Mutating a minibinder against a Granulicatella DUF2922 protein

The target is a DUF2922 domain-containing protein from Granulicatella, possibly just one domain of it. Its site combines an exposed strand edge with a neighboring helix and loops, where lysines border hydrophobic side chains.

Target sequence: MTTTKELKLVFKNADGKHKNLVIAKPAENLDEATVKGAMQKIVNTHAFEKAGKKEFEGVVSAAYVDRTVTQVFKDEK

Starting binder, 82 residues: SRRLRATYYIPLPPKKNGEVRPLVIREYEGPDGGGDDPDNADTYVVTIEPPPKNPKDMFAKLQRQLLAALQPLDAELRKDLQ

Backbone model:
Amino acid sequence: MTTTKELKLVFKNADGKHKNLVIAKPAENLDEATVKGAMQKIVNTHAFEKAGKKEFEGVVSAAYVDRTVTQVFKDEK
Amino acid sequence: SRRLRATYYIPLPPKKNGEVRPLVIREYEGPDGGGDDPDNADTYVVTIEPPPKNPKDMFAKLQRQLLAALQPLDAELRKDLQ
Repeated sequence: MTTTKELKLVFKNADGKHKNLVIAKPAENLDEATVKGAMQKIVNTHAFEKAGKKEFEGVVSAAYVDRTVTQVFKDEK
Repeated sequence: SRRLRATYYIPLPPKKNGEVRPLVIREYEGPDGGGDDPDNADTYVVTIEPPPKNPKDMFAKLQRQLLAALQPLDAELRKDLQ
């Protein structure tokens, strides 16, 4: 049994294509204002430019993503 | 099975105990040049990891602004600045 929780931030680049930024170990229970504010700051940086094009140009969405693995079978011998 | 395109190492300020750990960003390529669907889009995964023995290229441009933006979102960065 394995559960992971991450925060998936979805952006668009200058061409309208989605680009994701995933926080592997997010702070818990972040509210909309905190997350959207941080995402807007990321948009306002010039980090991750490719060929003069910002990877993170527009804010689309954010979600906590929980993934639980309940092992049914594992044969190591 | 996403293809790893690049790994970026950004040194963090030392912790109070003197430990220096990088912020690691792994850039994964989405399937088939995706981007119309968020589930298939290029993805950057942000972690804090133990120091590597052989660090790769640093994300040099605007590191300060990126770290400030990530601070409230990452559990470990949030603790270090409170």

No binder here has been made or assayed, so all structures and outcomes are computed predictions. Each step mutates the incumbent, the best design so far, and its mutations carry forward only if it becomes the new incumbent. Mutated residues belong to the binder, and the residues they contact belong to the target.

Problem 1. In the binder's loops, Asp42 forms a salt bridge with target Lys19, and Leu62 rests against His46. Should I expect Asp42Arg and Leu62Ile to leave binding intact, or change it?

Solution. Predicted binding stays intact. Arg42 pairs with Glu55 but sits near Lys19, and Ile62 touches Ala47. Reversing the charge probably exchanges one attraction and repulsion for another.

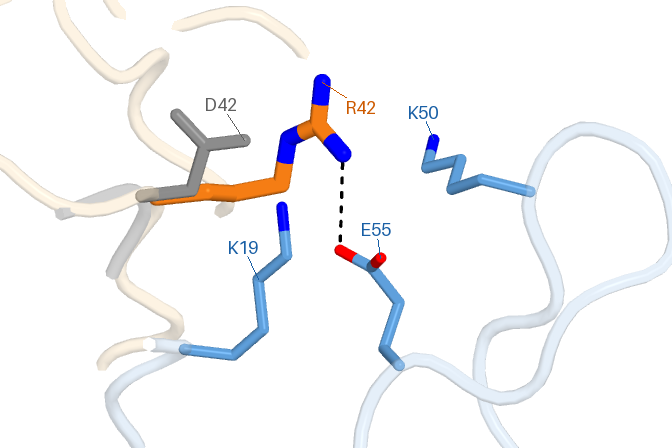
Asp42Arg, with the old side chain gray, the new one orange, and target Lys19, Lys50 and Glu55 blue. Each close-up shows one of several predicted models, with close polar atoms joined by dashes; the text counts only contacts that most of the models share.

Problem 2. Strand residue Glu27 pairs with target Lys50, loop residue Ala41 touches His18, and helical Ala69 meets Lys41 and Ile42. Could you tell me whether Glu27Met, Ala41Leu and Ala69Glu improve affinity?

Solution. No, predicted affinity drops sharply. Met27 touches Lys50 without a salt bridge, Leu41 adds Asn20, and Glu69 keeps the same neighbors. Binder Gly35 and Asp36 lose their bonds to His18 and Lys17. Lost polar contacts and a charge beside hydrophobic Ile42 may both contribute.

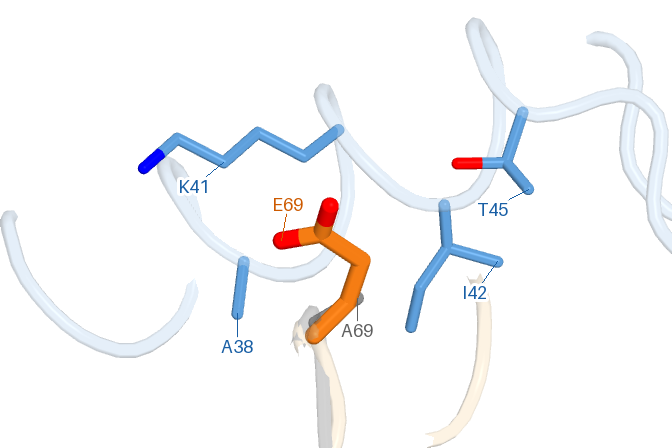
Ala69Glu beside target Ala38, Lys41, Ile42 and Thr45.

Problem 3. Strand residue Tyr44 lies against target Leu21, Phe48 and Phe56 and hydrogen-bonds to Glu55. Loop residue Leu73 contacts Ile23, Val35 and Ala38. Does the binder bind better with Tyr44Trp and Leu73Tyr?

Solution. No, modelled binding is about the same. Trp44 keeps the strand pairing and both phenylalanines, while Tyr73 finds no stable partner. The contacts do not explain why that loss is tolerated.

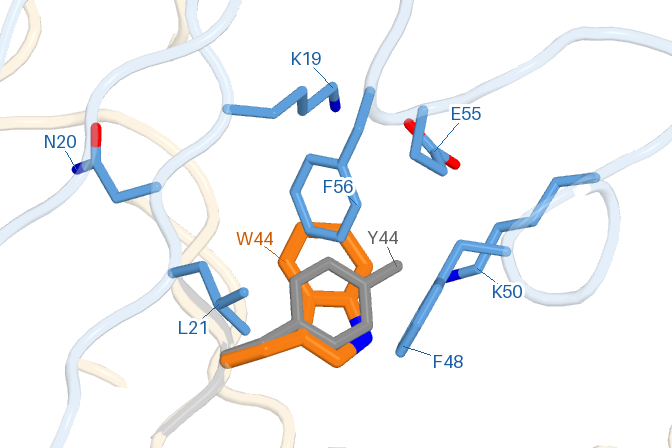
Tyr44Trp among target Lys19, Leu21, Phe48, Glu55 and Phe56.

Problem 4. Loop residues Ala41 and Phe59 touch target His18 and Phe48, respectively. Could Ala41Gln and Phe59Tyr give a tighter hold?

Solution. No, the predicted hold is looser. Gln41 moves to Lys17 and Lys19, Tyr59 leaves Phe48, and binder Gly35 and Asp36 again lose their bonds. As in step 2, a larger residue at 41 may disturb its loop.

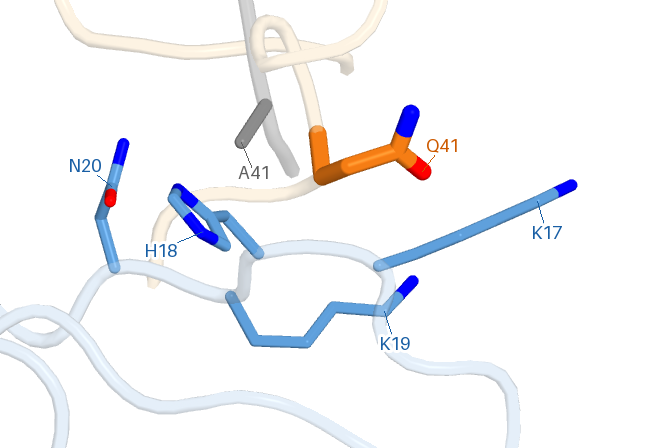
Ala41Gln beside target Lys17, His18, Lys19 and Asn20.

Problem 5. In the binder's loops, Asn17 has no lasting contact and Leu62 touches target His46. If the binder carried Asn17Asp and Leu62Asp, would binding get stronger?

Solution. Yes, it is predicted to strengthen, and this becomes the incumbent. Asp62 contacts Thr45 and His46 and hydrogen-bonds to the His46 backbone, while Asp17 remains unengaged. The new bond plausibly helps, though neither mutation is tested alone.

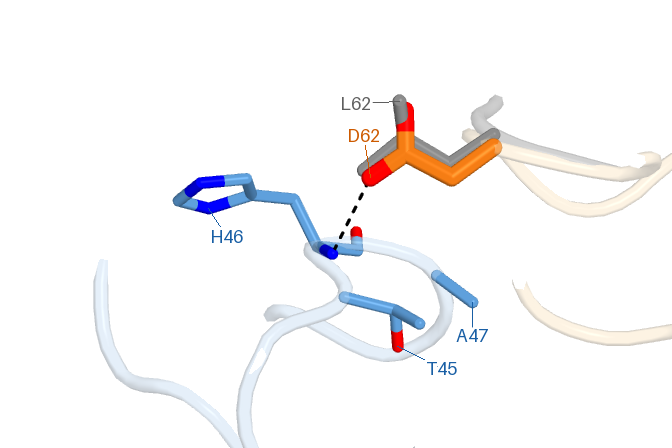
Leu62Asp beside target Thr45, His46 and Ala47.

Problem 6. On the pairing strand, Thr43 touches target Asn20 and Val22, and Tyr44 contacts Leu21, Phe48, Glu55 and Phe56. Should I expect Thr43Gln and Tyr44Trp to preserve binding, or change it?

Solution. Computed binding is preserved. Gln43 reproduces threonine's contacts, including the Asn20 hydrogen bond. Trp44 again covers both phenylalanines, suggesting that either aromatic ring serves.

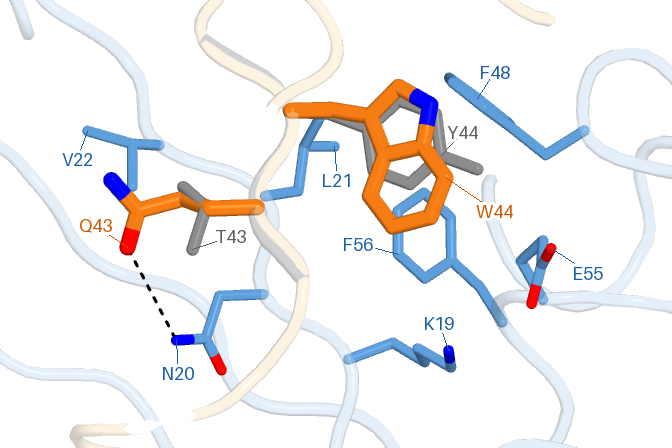
Tyr44Trp and Thr43Gln with target Asn20, Val22, Phe48 and Phe56.

Problem 7. In the loops, Asp37 grazes target His18, while Leu73 nestles among Ile23, Leu30, Val35 and Ala38 and forms a backbone bond with Ala27. Please tell me whether Asp37Tyr and Leu73Trp improve affinity.

Solution. No, predicted affinity drops. Tyr37 still only grazes His18, while Trp73 relocates to Leu21, Ile42 and Phe48, losing the backbone bond. Large rings seem not to fit leucine's niche, but tyrosine's tolerance in step 3 leaves the cause uncertain.

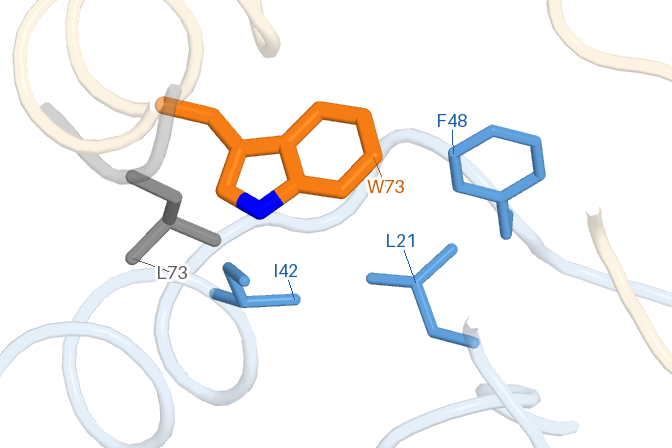
Leu73Trp with target Leu21, Ile42 and Phe48, the old binder overlaid on the new pose.

Problem 8. Loop residue Gly35 skims target Lys17 and His18, while loop residue Pro72 and helical Arg78 skim Ala27, Leu30 and Thr34. Does the binder bind better with Gly35Gln, Pro72Met and Arg78Leu?

Solution. No, predicted binding is about the same. Met72 settles against Thr34, Ala38 and Lys41, Gln35 disengages, and Leu78 brushes Ala27. The added packing may be too peripheral to matter.

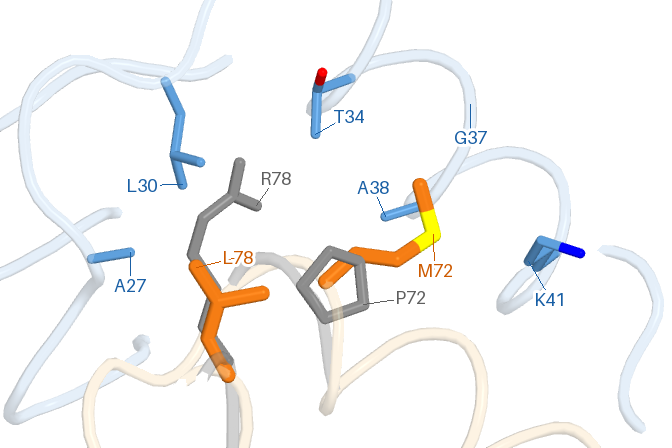
Pro72Met and Arg78Leu with target Ala27, Thr34, Ala38 and Lys41.

Problem 9. Loop residue Asp42 pairs with target Lys19, and helical Ala75 forms a backbone hydrogen bond with Lys25. Could Asp42Ser and Ala75Pro tighten the hold?

Solution. No, the modelled hold loosens. Ser42 replaces the salt bridge with a hydrogen bond. Pro75, which lacks an amide hydrogen, touches Pro26 and Ala27 but loses the Lys25 bond. Either loss could be responsible.

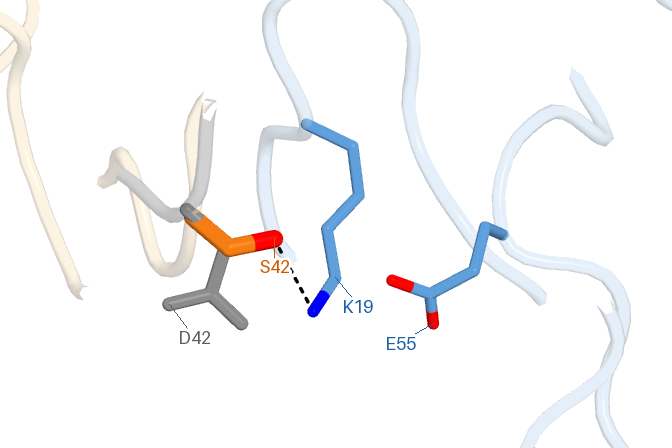
Asp42Ser with target Lys19 and Glu55.

Problem 10. Loop residues Asp37 and Ala41 lie by target His18, and helical Arg78 grazes Ala27, Leu30 and Thr34. With Asp37Tyr, Ala41Thr and Arg78Tyr, would binding get stronger?

Solution. No, it is predicted to weaken instead. Tyr37 reaches Lys8, Thr41 adds Asn20, and Tyr78 has no stable partner. Binder Pro38 loses its Val10 packing and Asn20 bond, so added bulk probably distorts this loop.

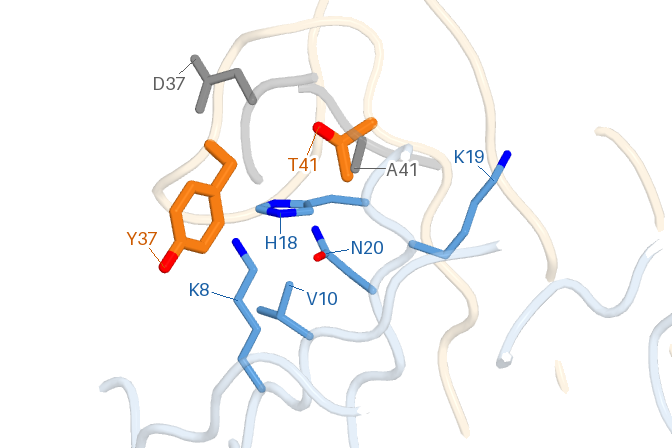
Ala41Thr and Asp37Tyr with target Lys8, Val10, His18 and Asn20.

Problem 11. Strand residue Thr47 brushes target Ala24, loop residue Asp62 bonds to His46, and helical Leu70 lightly touches Leu21, Ile23 and Ile42. Should I expect Thr47Ile, Asp62Asn and Leu70Asn to leave binding intact, or change it?

Solution. They change predicted binding, much for the worse. Ile47 rests on Ala24, Asn62 detaches, and Asn70 grazes Ala47. The binder shifts, and its Leu73 loses the Ala27 bond. Leu70 may provide hydrophobic support for the pose, although its effect is not isolated.

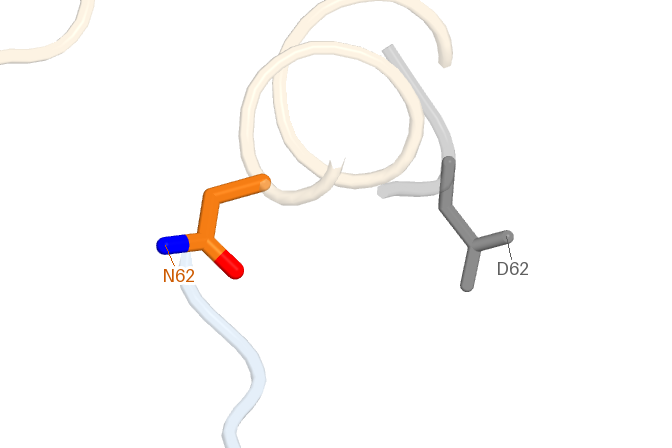
Asp62Asn, with the old binder overlaid on the new pose and no target residue near enough to draw.

Problem 12. In the first helix, Gln65 skims target Asn44 and Thr45, and Leu66 contacts Ala47 and Phe48. Could you tell me whether Gln65Pro and Leu66Trp improve affinity?

Solution. No, computed affinity is steady. Pro65 meets Thr45, and Trp66 additionally reaches Leu21, Ile42 and Phe56. Binder Asp62 loses His46, which may offset the extra packing.

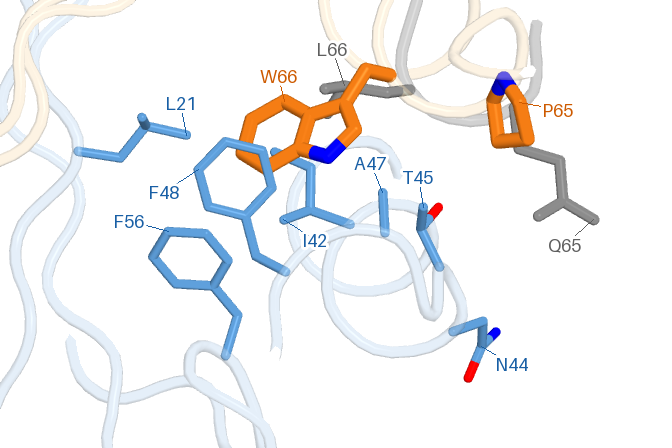
Leu66Trp and Gln65Pro with target Leu21, Ile42, Thr45, Phe48 and Phe56.

Problem 13. In the loops, Ala60 has no stable partner, Asp62 engages target Thr45 and His46, and Asp74 skims Ile23 and Lys25 through Ala27. Does the binder bind better with Ala60Thr, Asp62Lys and Asp74Ile?

Solution. No, the prediction is about the same. Thr60 stays unengaged, Ile74 skims the same residues, and Lys62 only brushes Thr45. The His46 bond therefore appears dispensable, perhaps offset by binder Gln65 and Arg78 settling against Thr45 and Leu30.

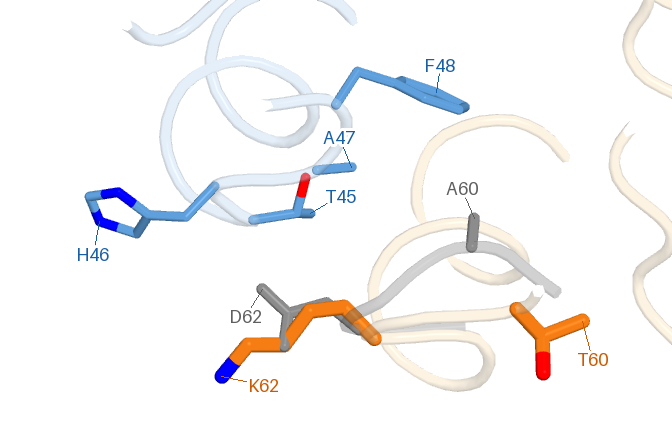
Asp62Lys and Ala60Thr with target Thr45 through Phe48.

Problem 14. Strand residue Arg5 grazes target Lys50, Tyr44 contacts Leu21, Phe48, Glu55 and Phe56, and loop residue Lys61 skims His46, Ala47 and Glu49. Could Arg5Tyr, Tyr44Gln and Lys61Tyr give a tighter hold?

Solution. No, a looser hold is predicted. Tyr5 still grazes Lys50, and Tyr61 reaches Phe48. Gln44 keeps its hydrogen bonds but loses Leu21, and binder Asp62 loses His46. Removing an aromatic ring beside the phenylalanines is a plausible cost.

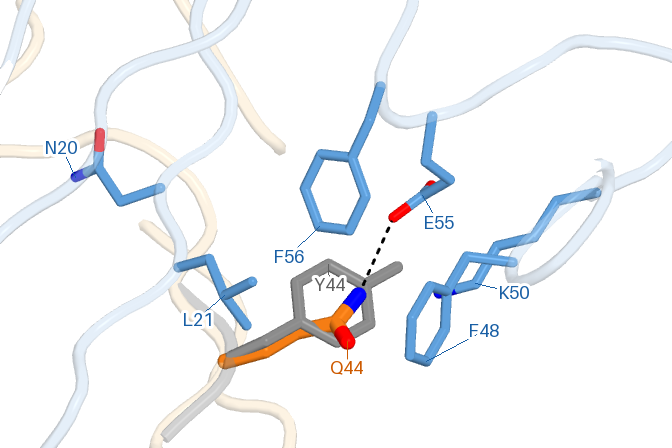
Tyr44Gln among target Leu21, Phe48, Glu55 and Phe56.

Problem 15. Strand residue Glu27 pairs with target Lys50, and helical Leu70 brushes Leu21, Ile23 and Ile42. If the binder carried Glu27Leu and Leu70Tyr, would binding strengthen?

Solution. No, it is expected to weaken. Neither new residue holds a contact, and the binder repositions, with its Glu29 and Asp42 taking up Lys50. Both Leu70 replacements accompany a shift, suggesting a structural role, though losing Glu27 may also matter.

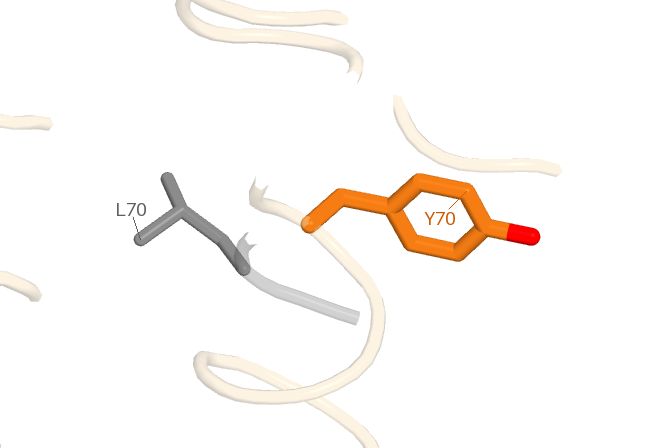
Leu70Tyr, with the old binder overlaid on the new pose and no target residue within drawing range.

Problem 16. Strand residue Ala6 and loop residue Ala60 lack stable contacts, while Leu73 meets target Ile23, Leu30, Val35 and Ala38. Should I expect Ala6Arg, Ala60Ile and Leu73Ile to leave binding intact, or change it?

Solution. They change predicted binding for the better, giving a new incumbent. Ile60 reaches Ala47 and Phe48, Ile73 keeps the Ala27 bond and all its packing partners except Val35, and Arg6 stays unengaged. Added hydrophobic cover on Phe48 may help, but no mutation can be credited alone.

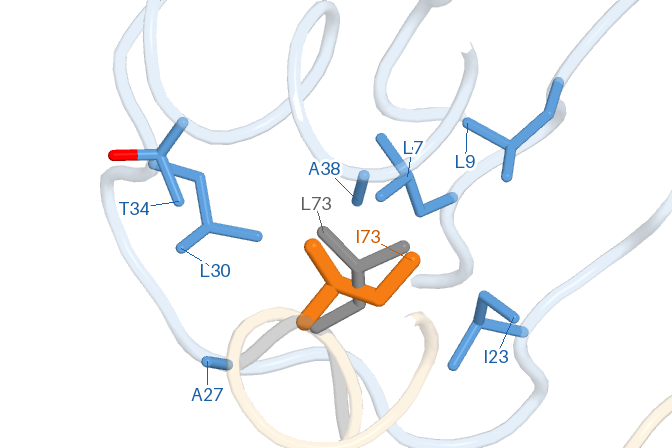
Leu73Ile among target Ile23, Ala27, Leu30 and Ala38.

Problem 17. Strand residue Pro22 has no lasting contact, and helical Gln65 grazes target Thr45. Please tell me whether Pro22Tyr and Gln65Glu improve affinity.

Solution. Yes, predicted affinity improves, and both join the incumbent. Tyr22 remains unengaged and Glu65 still only grazes Thr45, so the contacts do not explain the gain.

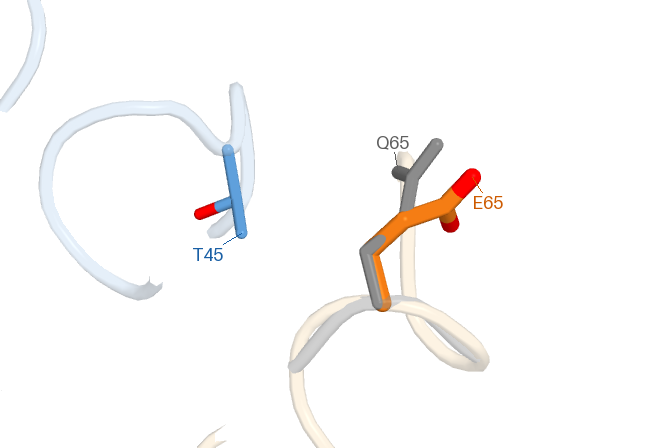
Gln65Glu beside target Thr45.

The best design overall comes from step 17 and carries Ala6Arg, Asn17Asp, Pro22Tyr, Ala60Ile, Leu62Asp, Gln65Glu and Leu73Ile. It is predicted to bind far better than the start, with a confidently modelled interface.

Final sequence: SRRLRRTYYIPLPPKKDGEVRYLVIREYEGPDGGGDDPDNADTYVVTIEPPPKNPKDMFIKDQRELLAALQPIDAELRKDLQ

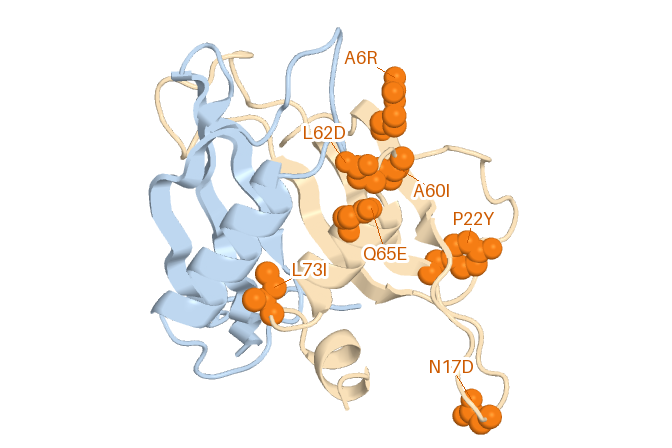
The final complex, with the target pale blue, the binder pale orange, and side chains that differ from the start as orange spheres.

The predictions favor a binder whose residues 42 to 46 pair backbones with target Asn20, Val22 and Ala24, with an aromatic side chain at 44. They favor hydrophobic cover for target Phe48, supplied by binder Tyr8, Ile25, Tyr44, Ile60 and Leu66, and a branched aliphatic residue at 73 against target Ile23, Leu30 and Ala38. Acidic binder residues 27, 36, 39 and 42 meet target Lys50, Lys17, Lys8 and Lys19, although arginine is tolerated at 42. Aspartate suits binder position 62 without being essential.

The predictions discourage enlarging binder Ala41, placing tyrosine at 37 or proline at 75, and replacing Glu27 or Leu70, though each warning rests on combined mutations. Extra contacts from bulky side chains do not reliably improve predicted binding.